User: Which surface of the target does this minibinder cover? The target is a cytochrome c domain-containing protein.

Target sequence: MRFAPLFLLCFGTAFGADSFITKDEYAKLLYENPRGISCAKCHGEKGEGKIIASYKEEGKKRHLETTPIYMLDYARFKKGTQRAKGVMPQYYLTENEIAALYYYLQTINKPKQKEE

Starting binder: SYMEIAKQLKELKVEFERLVKKLPPDQARPFKRFFYRLFRMGMRAIKKGESYRWAVAILAVSKIAVESLKDQIALNQQ

Predicted starting complex, target first:
């Protein structure tokens, strides 16, 4: 069986992990819990931003909120994940993981019938 | 006040240290790196009198770090 053994080997190595989880599912799971510390807890489920604290200062109510990140271009998004500033975690993500997070944010925020 | 923020941050540190021992070392490492950076930044901000908004932000994210730790412990116990 010349073709079948070679074909099975090629598909076995190429499809092993990928055939059981979609790119969309992988990207979503990574966004929800990279290294145990969720992006969504600070940035919102879709990267839309989130109020992370409320406080009073001199009798005035004030909010702390993250700005939306889903509209960042890839270069700015990657820089933000690699160079943890302020209170953002240092995750030490691979290039592929950064690309997957960006893909999630682009996909989850894109209307099906295109809005340009 | 800054004094209240410092008190809460110190209380979170005690709680964090008690909880993080429940994780395997490899799983604990990201939480330790994140929380202790926040703790150092918070104590510095209070000592130097940096903006109140900044100190509040550090405290808020420190609370989120402890919440994330609790969530991970709960996941490991399922």
């Amino acid at each position: 069986m010349r073709f079948a053994p070679l074909f099975l080997l090629c598909f076995g190595t190429a499809f092993g992990a990928d055939s059981f989880i979609t790119k969309d599912e992988y990207a979503k799971l990574l966004y929800e819990n990279p290294r145990g510390i969720s992006c969504a807890k600070c940035h919102g489920e879709k990267g839309e931003g989130k109020i992370i604290a409320s406080y009073k200062e001199e009798g005035k109510k004030r909010h702390l909120e993250t700005t939306p990140i889903y509209m960042l271009d890839y270069a700015r998004f990657k820089k933000g994940t690699q160079r943890a500033k302020g209170v953002m975690p240092q995750y030490y993500l691979t290039e592929n993981e950064i690309a997957a997070l960006y893909y999630y944010l682009q996909t989850i925020n894109k209307p099906k019938q295109k809005e340009e | 006040s800054y004094m209240e923020i410092a008190k809460q941050l110190k209380e979170l540190k005690v709680e964090f240290e008690r909880l993080v021992k429940k994780l395997p070392p490899d799983q604990a490492r990201p939480f330790k790196r994140f929380f202790y950076r926040l703790f150092r930044m918070g104590m510095r901000a209070i000592k130097k009198g940096e903006s109140y908004r900044w100190a509040v932000a550090i405290l808020a994210v420190s609370k989120i770090a402890v919440e994330s730790l609790k969530d991970q412990i709960a996941l490991n116990q399922q």

Reply: It covers two loop regions and the neighbouring strands. Binder helix 2 lies across the loops around target I37 and V87, while helix 3 runs from target Y55 and L64 to a short helix bearing target K41 and C42. All structures and outcomes here are computed predictions, not measurements.

User: With the starting binder as the working design, should the I5V mutant bind worse?

Reply: No, it is predicted to bind about as well. Position 5, in helix 1, makes no lasting target contact with either side chain. Binder M41 loses its contact with target V87 at no apparent cost, and the substitution is not kept.

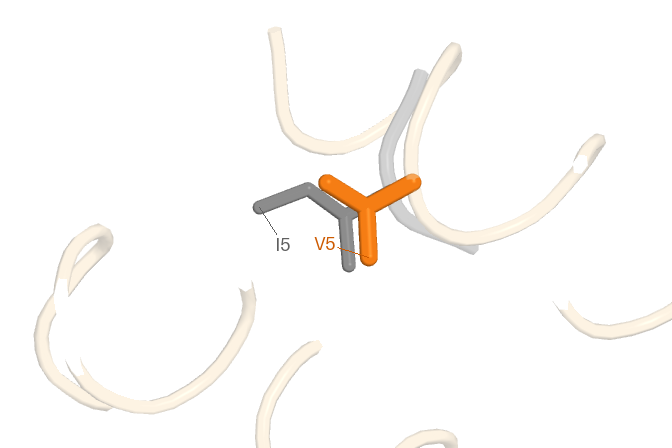
I5V, with the old side chain gray and the new one orange; target residues, blue in close-ups, are too distant to appear. Only one of the repeated predictions is pictured each time, with dashes for its possible hydrogen bonds; the text goes by what most predictions agree on, which may be fewer bonds.

User: How does A55V affect the thermodynamic favourability of binding?

Reply: It is essentially unaffected in the prediction. Neither alanine nor valine at this helix 3 position engages the target. Binder P30 and M41 slip away from target R35 and V87, respectively, suggesting that those contacts matter little. A55 stays.

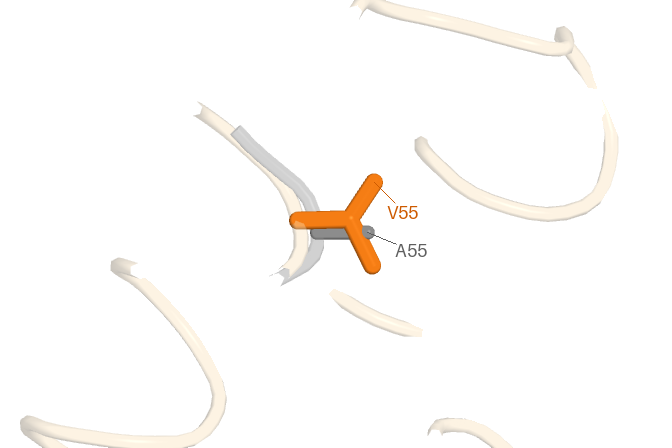
A55V, with no target residue near enough to draw.

User: Does D71Y make the association less stable?

Reply: No, predicted stability is about the same. Binder D71, in helix 3, forms a salt bridge with target K41, whereas tyrosine only grazes target N33. The contacts do not explain why losing the bridge is tolerated. The working design keeps D71.

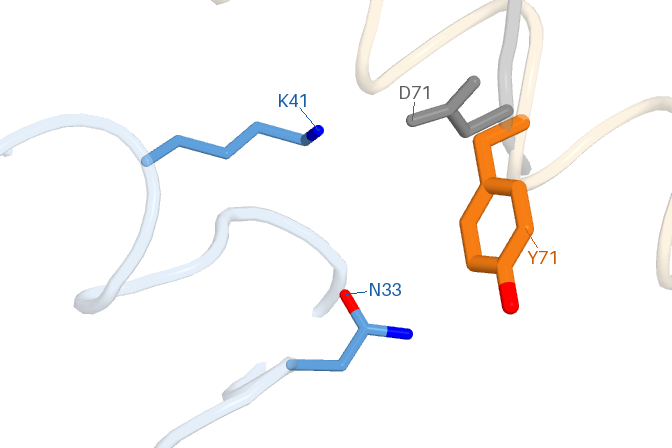
D71Y beside target N33 and K41.

User: Should the S68K mutant bind worse than the working design?

Reply: Yes, it is predicted to bind far worse and is dropped. Binder S68, in helix 3, rests against target K41, and with lysine the complex cannot be placed reliably. A long, positive side chain may crowd and repel that target lysine.

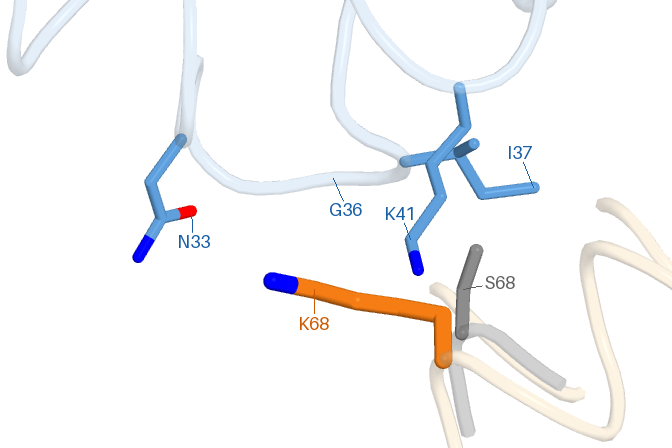
S68K with target N33, G36, I37 and K41.

User: What does I64E do to the favourability of binding?

Reply: Predicted favourability goes down, so I64 stays. This helix 3 isoleucine nestles against target K41, C42 and I52, while glutamate merely brushes K41. The likely cost is lost nonpolar packing, which an opposite charge near the lysine does not repay.

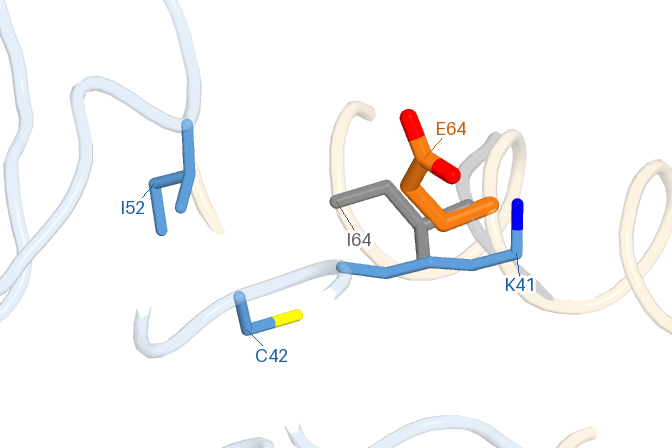
I64E with target K41, C42 and I52.

User: Does S68N make the association less stable?

Reply: No, it is predicted to become more stable. Asparagine retains serine's contact with target K41, adds one with target I37 and hydrogen-bonds to the backbone of target S38. A neutral amide seems to offer useful reach without lysine's length or charge. Elsewhere, binder R37 meets target A84, while binder P30 and F31 ease off target R35 and I37. S68N enters the working design.

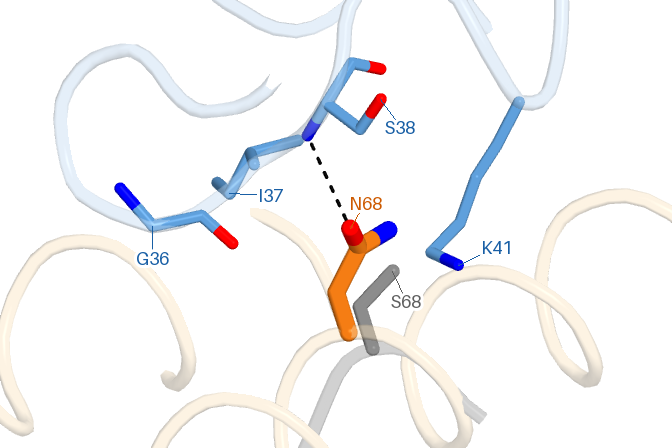
S68N among target G36, I37, S38 and K41.

User: Should adding A60L make this design bind worse?

Reply: Yes, predicted binding is worse. In helix 3, alanine sits against target I52, whereas leucine meets target A53. Binder Y52 loses target Y55, and binder R53 and V56 lose target L64, although binder A57 gains L64 and binder Q72 hydrogen-bonds to target N33. The added bulk probably shifts the helix on the strands. A60 is retained.

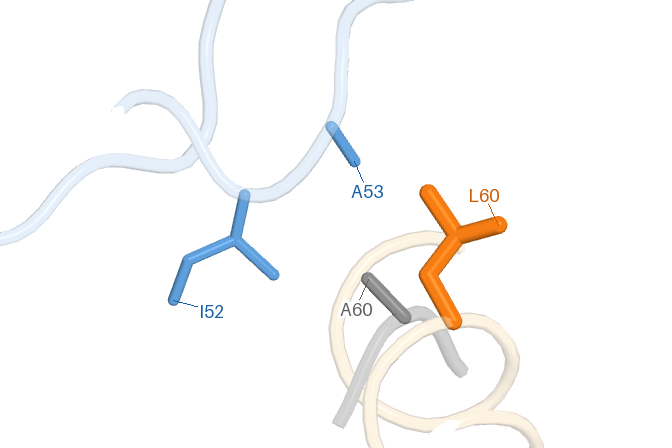
A60L next to target I52 and A53.

User: How do P30L and V56A together affect favourability?

Reply: It goes down in the prediction, and neither is kept. At position 30 in helix 2, proline skims target R35 and I37, and leucine adds only glancing contacts with target Y91 and Y92. In helix 3, valine touches target Y55 and L64, but alanine reaches only Y55. Binder R33 gains a hydrogen bond to target Y92, and binder A60 meets target A53. Lost packing on L64 is a plausible cause, but neither substitution is tested alone.

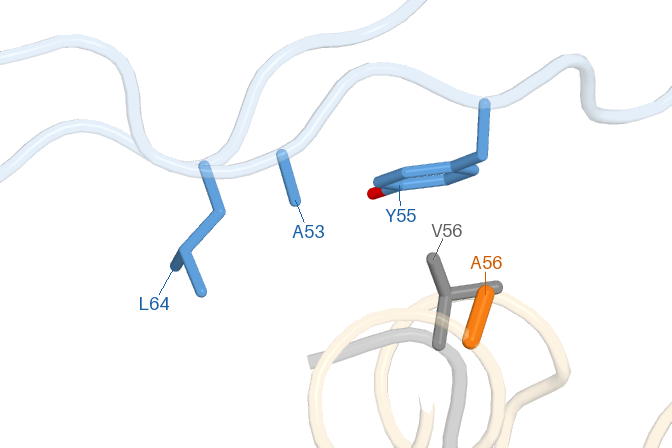
V56A with target A53, Y55 and L64.

User: Does L38F destabilise the association?

Reply: Yes, the modelled association is less stable. Leucine in helix 2 lies against target V87, while phenylalanine contacts target I37 and P89 instead. Binder F34 picks up target G36 and Y91, but binder R37 and N68 lose their hydrogen bonds to the backbones of target G86 and S38. The larger ring may disturb the fit those bonds require, so L38 stays.

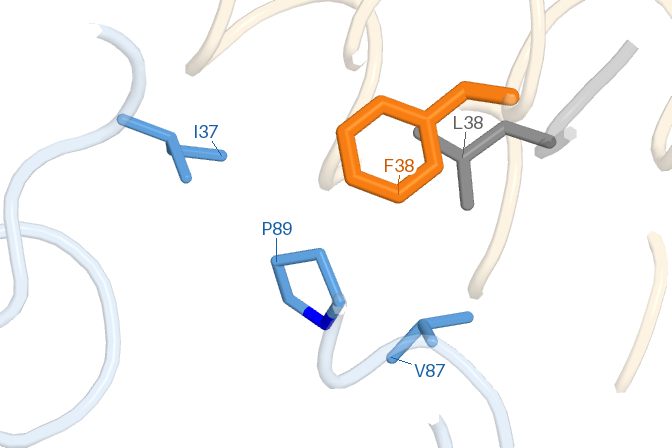
L38F with target I37, V87 and P89.

User: With N68 in place, should I64E bind worse than the working design?

Reply: Yes, it is predicted to bind far worse. Isoleucine's packing against target K41, C42 and I52 gives way to a complex with no dependable arrangement. Glutamate is disfavoured in both backgrounds and is again discarded.

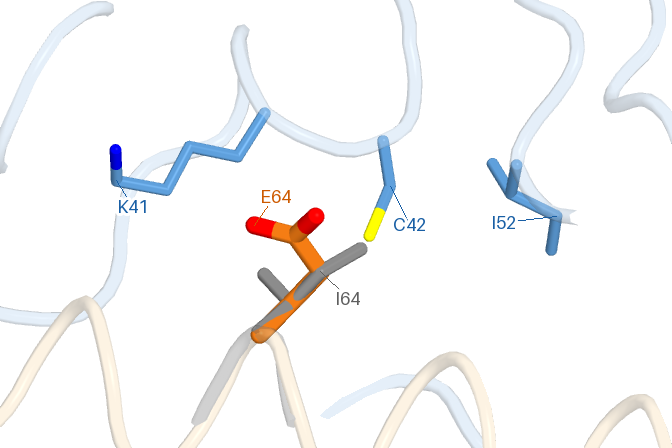
I64E shown against target K41, C42 and I52.

User: How does favourability respond to R33M?

Reply: The computed favourability falls, so R33 remains. Both arginine and methionine at this helix 2 position lean on target Y92, and the contacts do not account for the difference. Arginine's charged, hydrogen-bonding tip may suit the surroundings of that aromatic ring better.

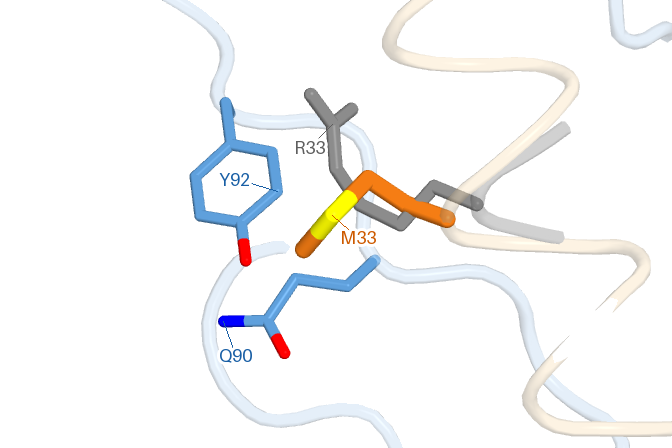
R33M near target Q90 and Y92.

User: Is the association less stable with R37L?

Reply: Yes, it is predicted to be far less stable, and the mutant is set aside. From helix 2, R37 touches target A84 and hydrogen-bonds to the backbones of target G86 and M88. Leucine's side chain cannot make such bonds, and no convincing bound structure emerges. The arginine probably anchors this target loop.

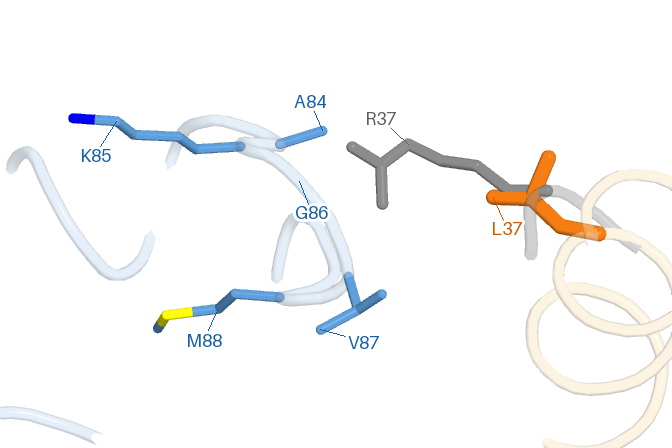
R37L beside target A84, K85, G86, V87 and M88.

User: Should I expect worse binding from I64R?

Reply: Yes, predicted binding is far worse. Arginine still contacts target K41 and I52 and even hydrogen-bonds to their backbones, but it loses target C42 and brings positive charge near target K50. New hydrogen bonds from binder R33 and N68 do not rescue it. Together with glutamate, this suggests that the site prefers a nonpolar side chain to either charge. I64 stays.

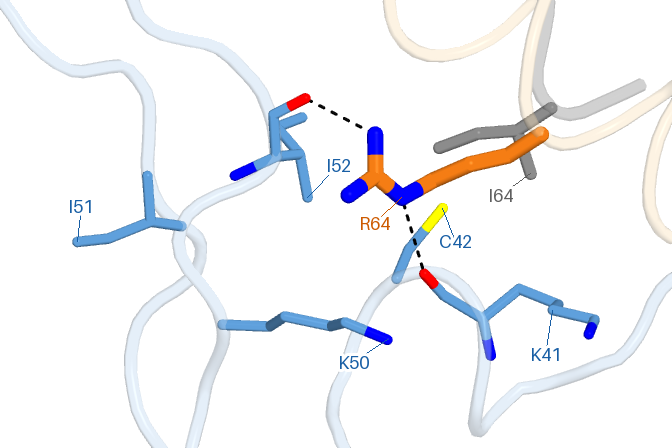
I64R with target K41, C42, K50, I51 and I52.

User: What happens to favourability with M41E plus R53M?

Reply: It drops sharply in the prediction, and both are discarded. In helix 2, methionine touches target G86, while glutamate finds no steady partner. In helix 3, position 53 trades target L64 for Y55. Binder V56 also loses L64 and binder R37 loses target A84, though binder F31, F34 and A57 gain contacts. Either substitution, or both, could be responsible.

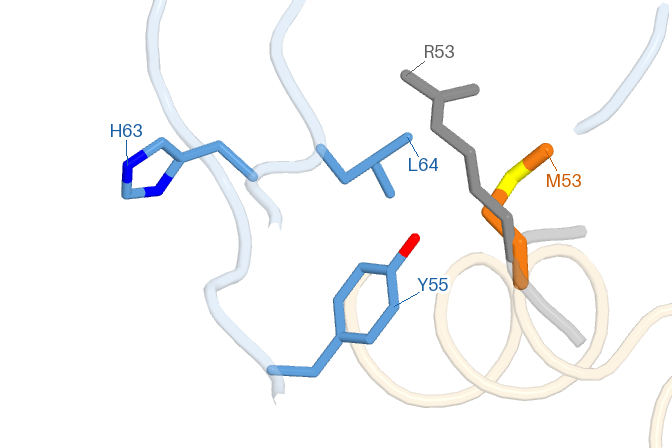
R53M with target Y55, H63 and L64.

User: Does D71T make the complex less stable?

Reply: Yes, much less stable as modelled, so D71 stays. The salt bridge to target K41 becomes a hydrogen bond, and binder N68 switches from packing against that lysine to hydrogen-bonding with it. Lost charge pairing is an incomplete explanation, because D71Y is tolerated in the starting binder. The cost may depend on the replacement or on having N68 nearby.

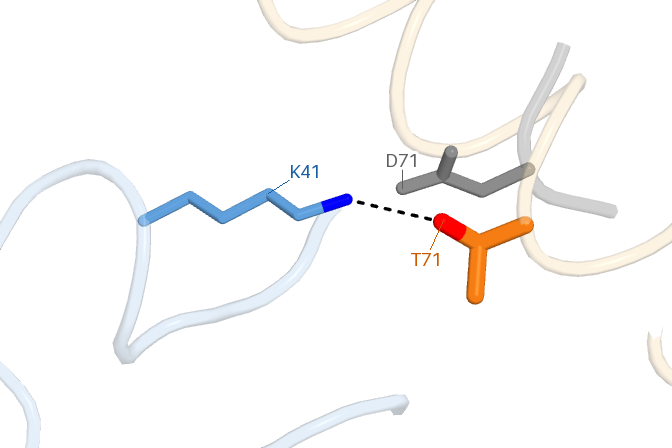
D71T beside target K41.

User: Should the A57K mutant bind worse than the working design?

Reply: No, it is expected to bind better, and A57K is carried forward. Both side chains at this helix 3 position make only light contact with target L64 and V87. Binder F31 regains target I37 while binder R37 loses target A84, so the contacts offer no clear reason for the gain.

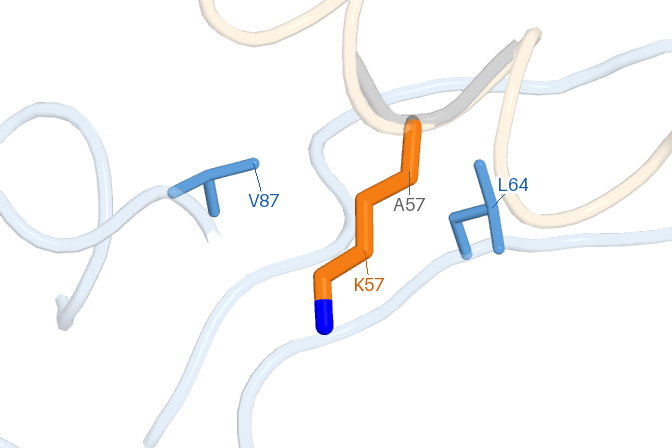
A57K near target L64 and V87.

User: How do Y2K and L75R together change favourability?

Reply: Predicted favourability rises greatly, and both join the working design. Position 2, in helix 1, has no persistent target contact before or after. In helix 3, leucine hardly reaches target N33, whereas arginine settles against it. A long, polar side chain may suit that amide better, but the gain belongs to the pair, since neither is tested separately.

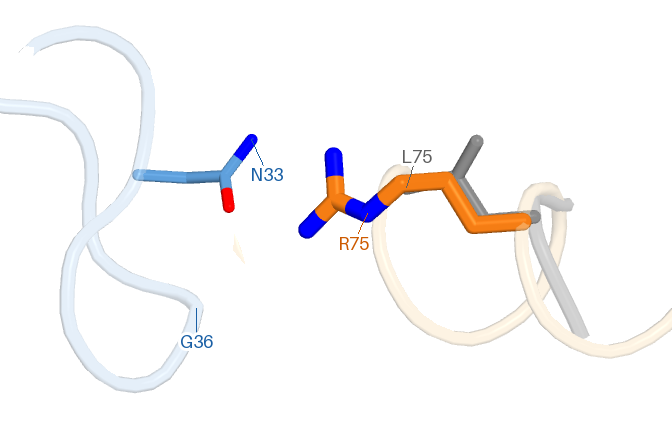
L75R with target N33 and G36.

User: Does M41Q make the association less stable?

Reply: No, computed stability is about the same. Methionine lies against target G86 and V87, while glutamine hydrogen-bonds to the G86 backbone. One interaction may offset the other, and M41 is kept.

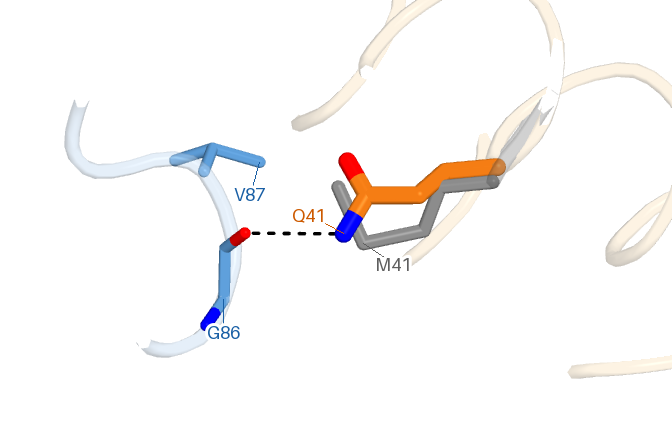
M41Q beside target G86 and V87.

User: Which design is best overall?

Reply: The one carrying Y2K, A57K, S68N and L75R. It is predicted to bind far better than the start, and its interface is modelled with confidence.

Final sequence: SKMEIAKQLKELKVEFERLVKKLPPDQARPFKRFFYRLFRMGMRAIKKGESYRWAVKILAVSKIAVENLKDQIARNQQ

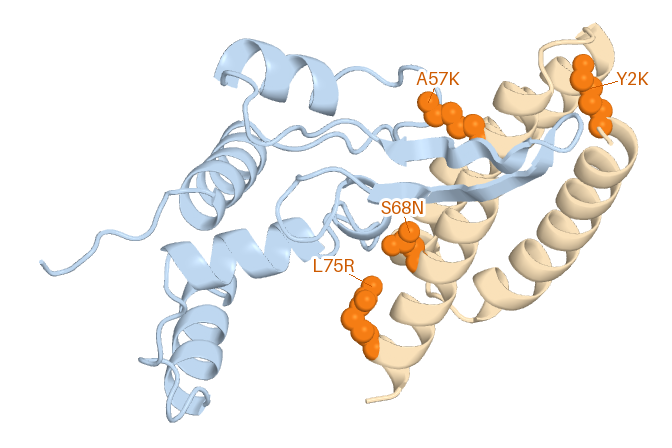
The final complex, with the target pale blue, the binder pale orange and side chains that differ from the start as orange spheres.

User: What does this target want from a binder?

Reply: The predictions favour nonpolar packing combined with side chains that hydrogen-bond to the target's loop backbones. Binder I64 supplies packing at target K41, C42 and I52, binder R37 bonds to target G86 and M88, and binder N68 bonds to target S38.

Around these, they favour arginine at binder position 33, leucine over phenylalanine at 38, a small residue at 60, lysine over alanine at 57, and aspartate over threonine at 71. K2 and R75 are favoured as a pair, while position 41 accepts methionine or glutamine.

They argue against either charge at binder position 64, lysine at 68, leucine at 37, extra bulk at 38 or 60, and the pairs P30L with V56A and M41E with R53M. Added hydrogen bonds alone, as I64R shows, do not ensure better predicted binding.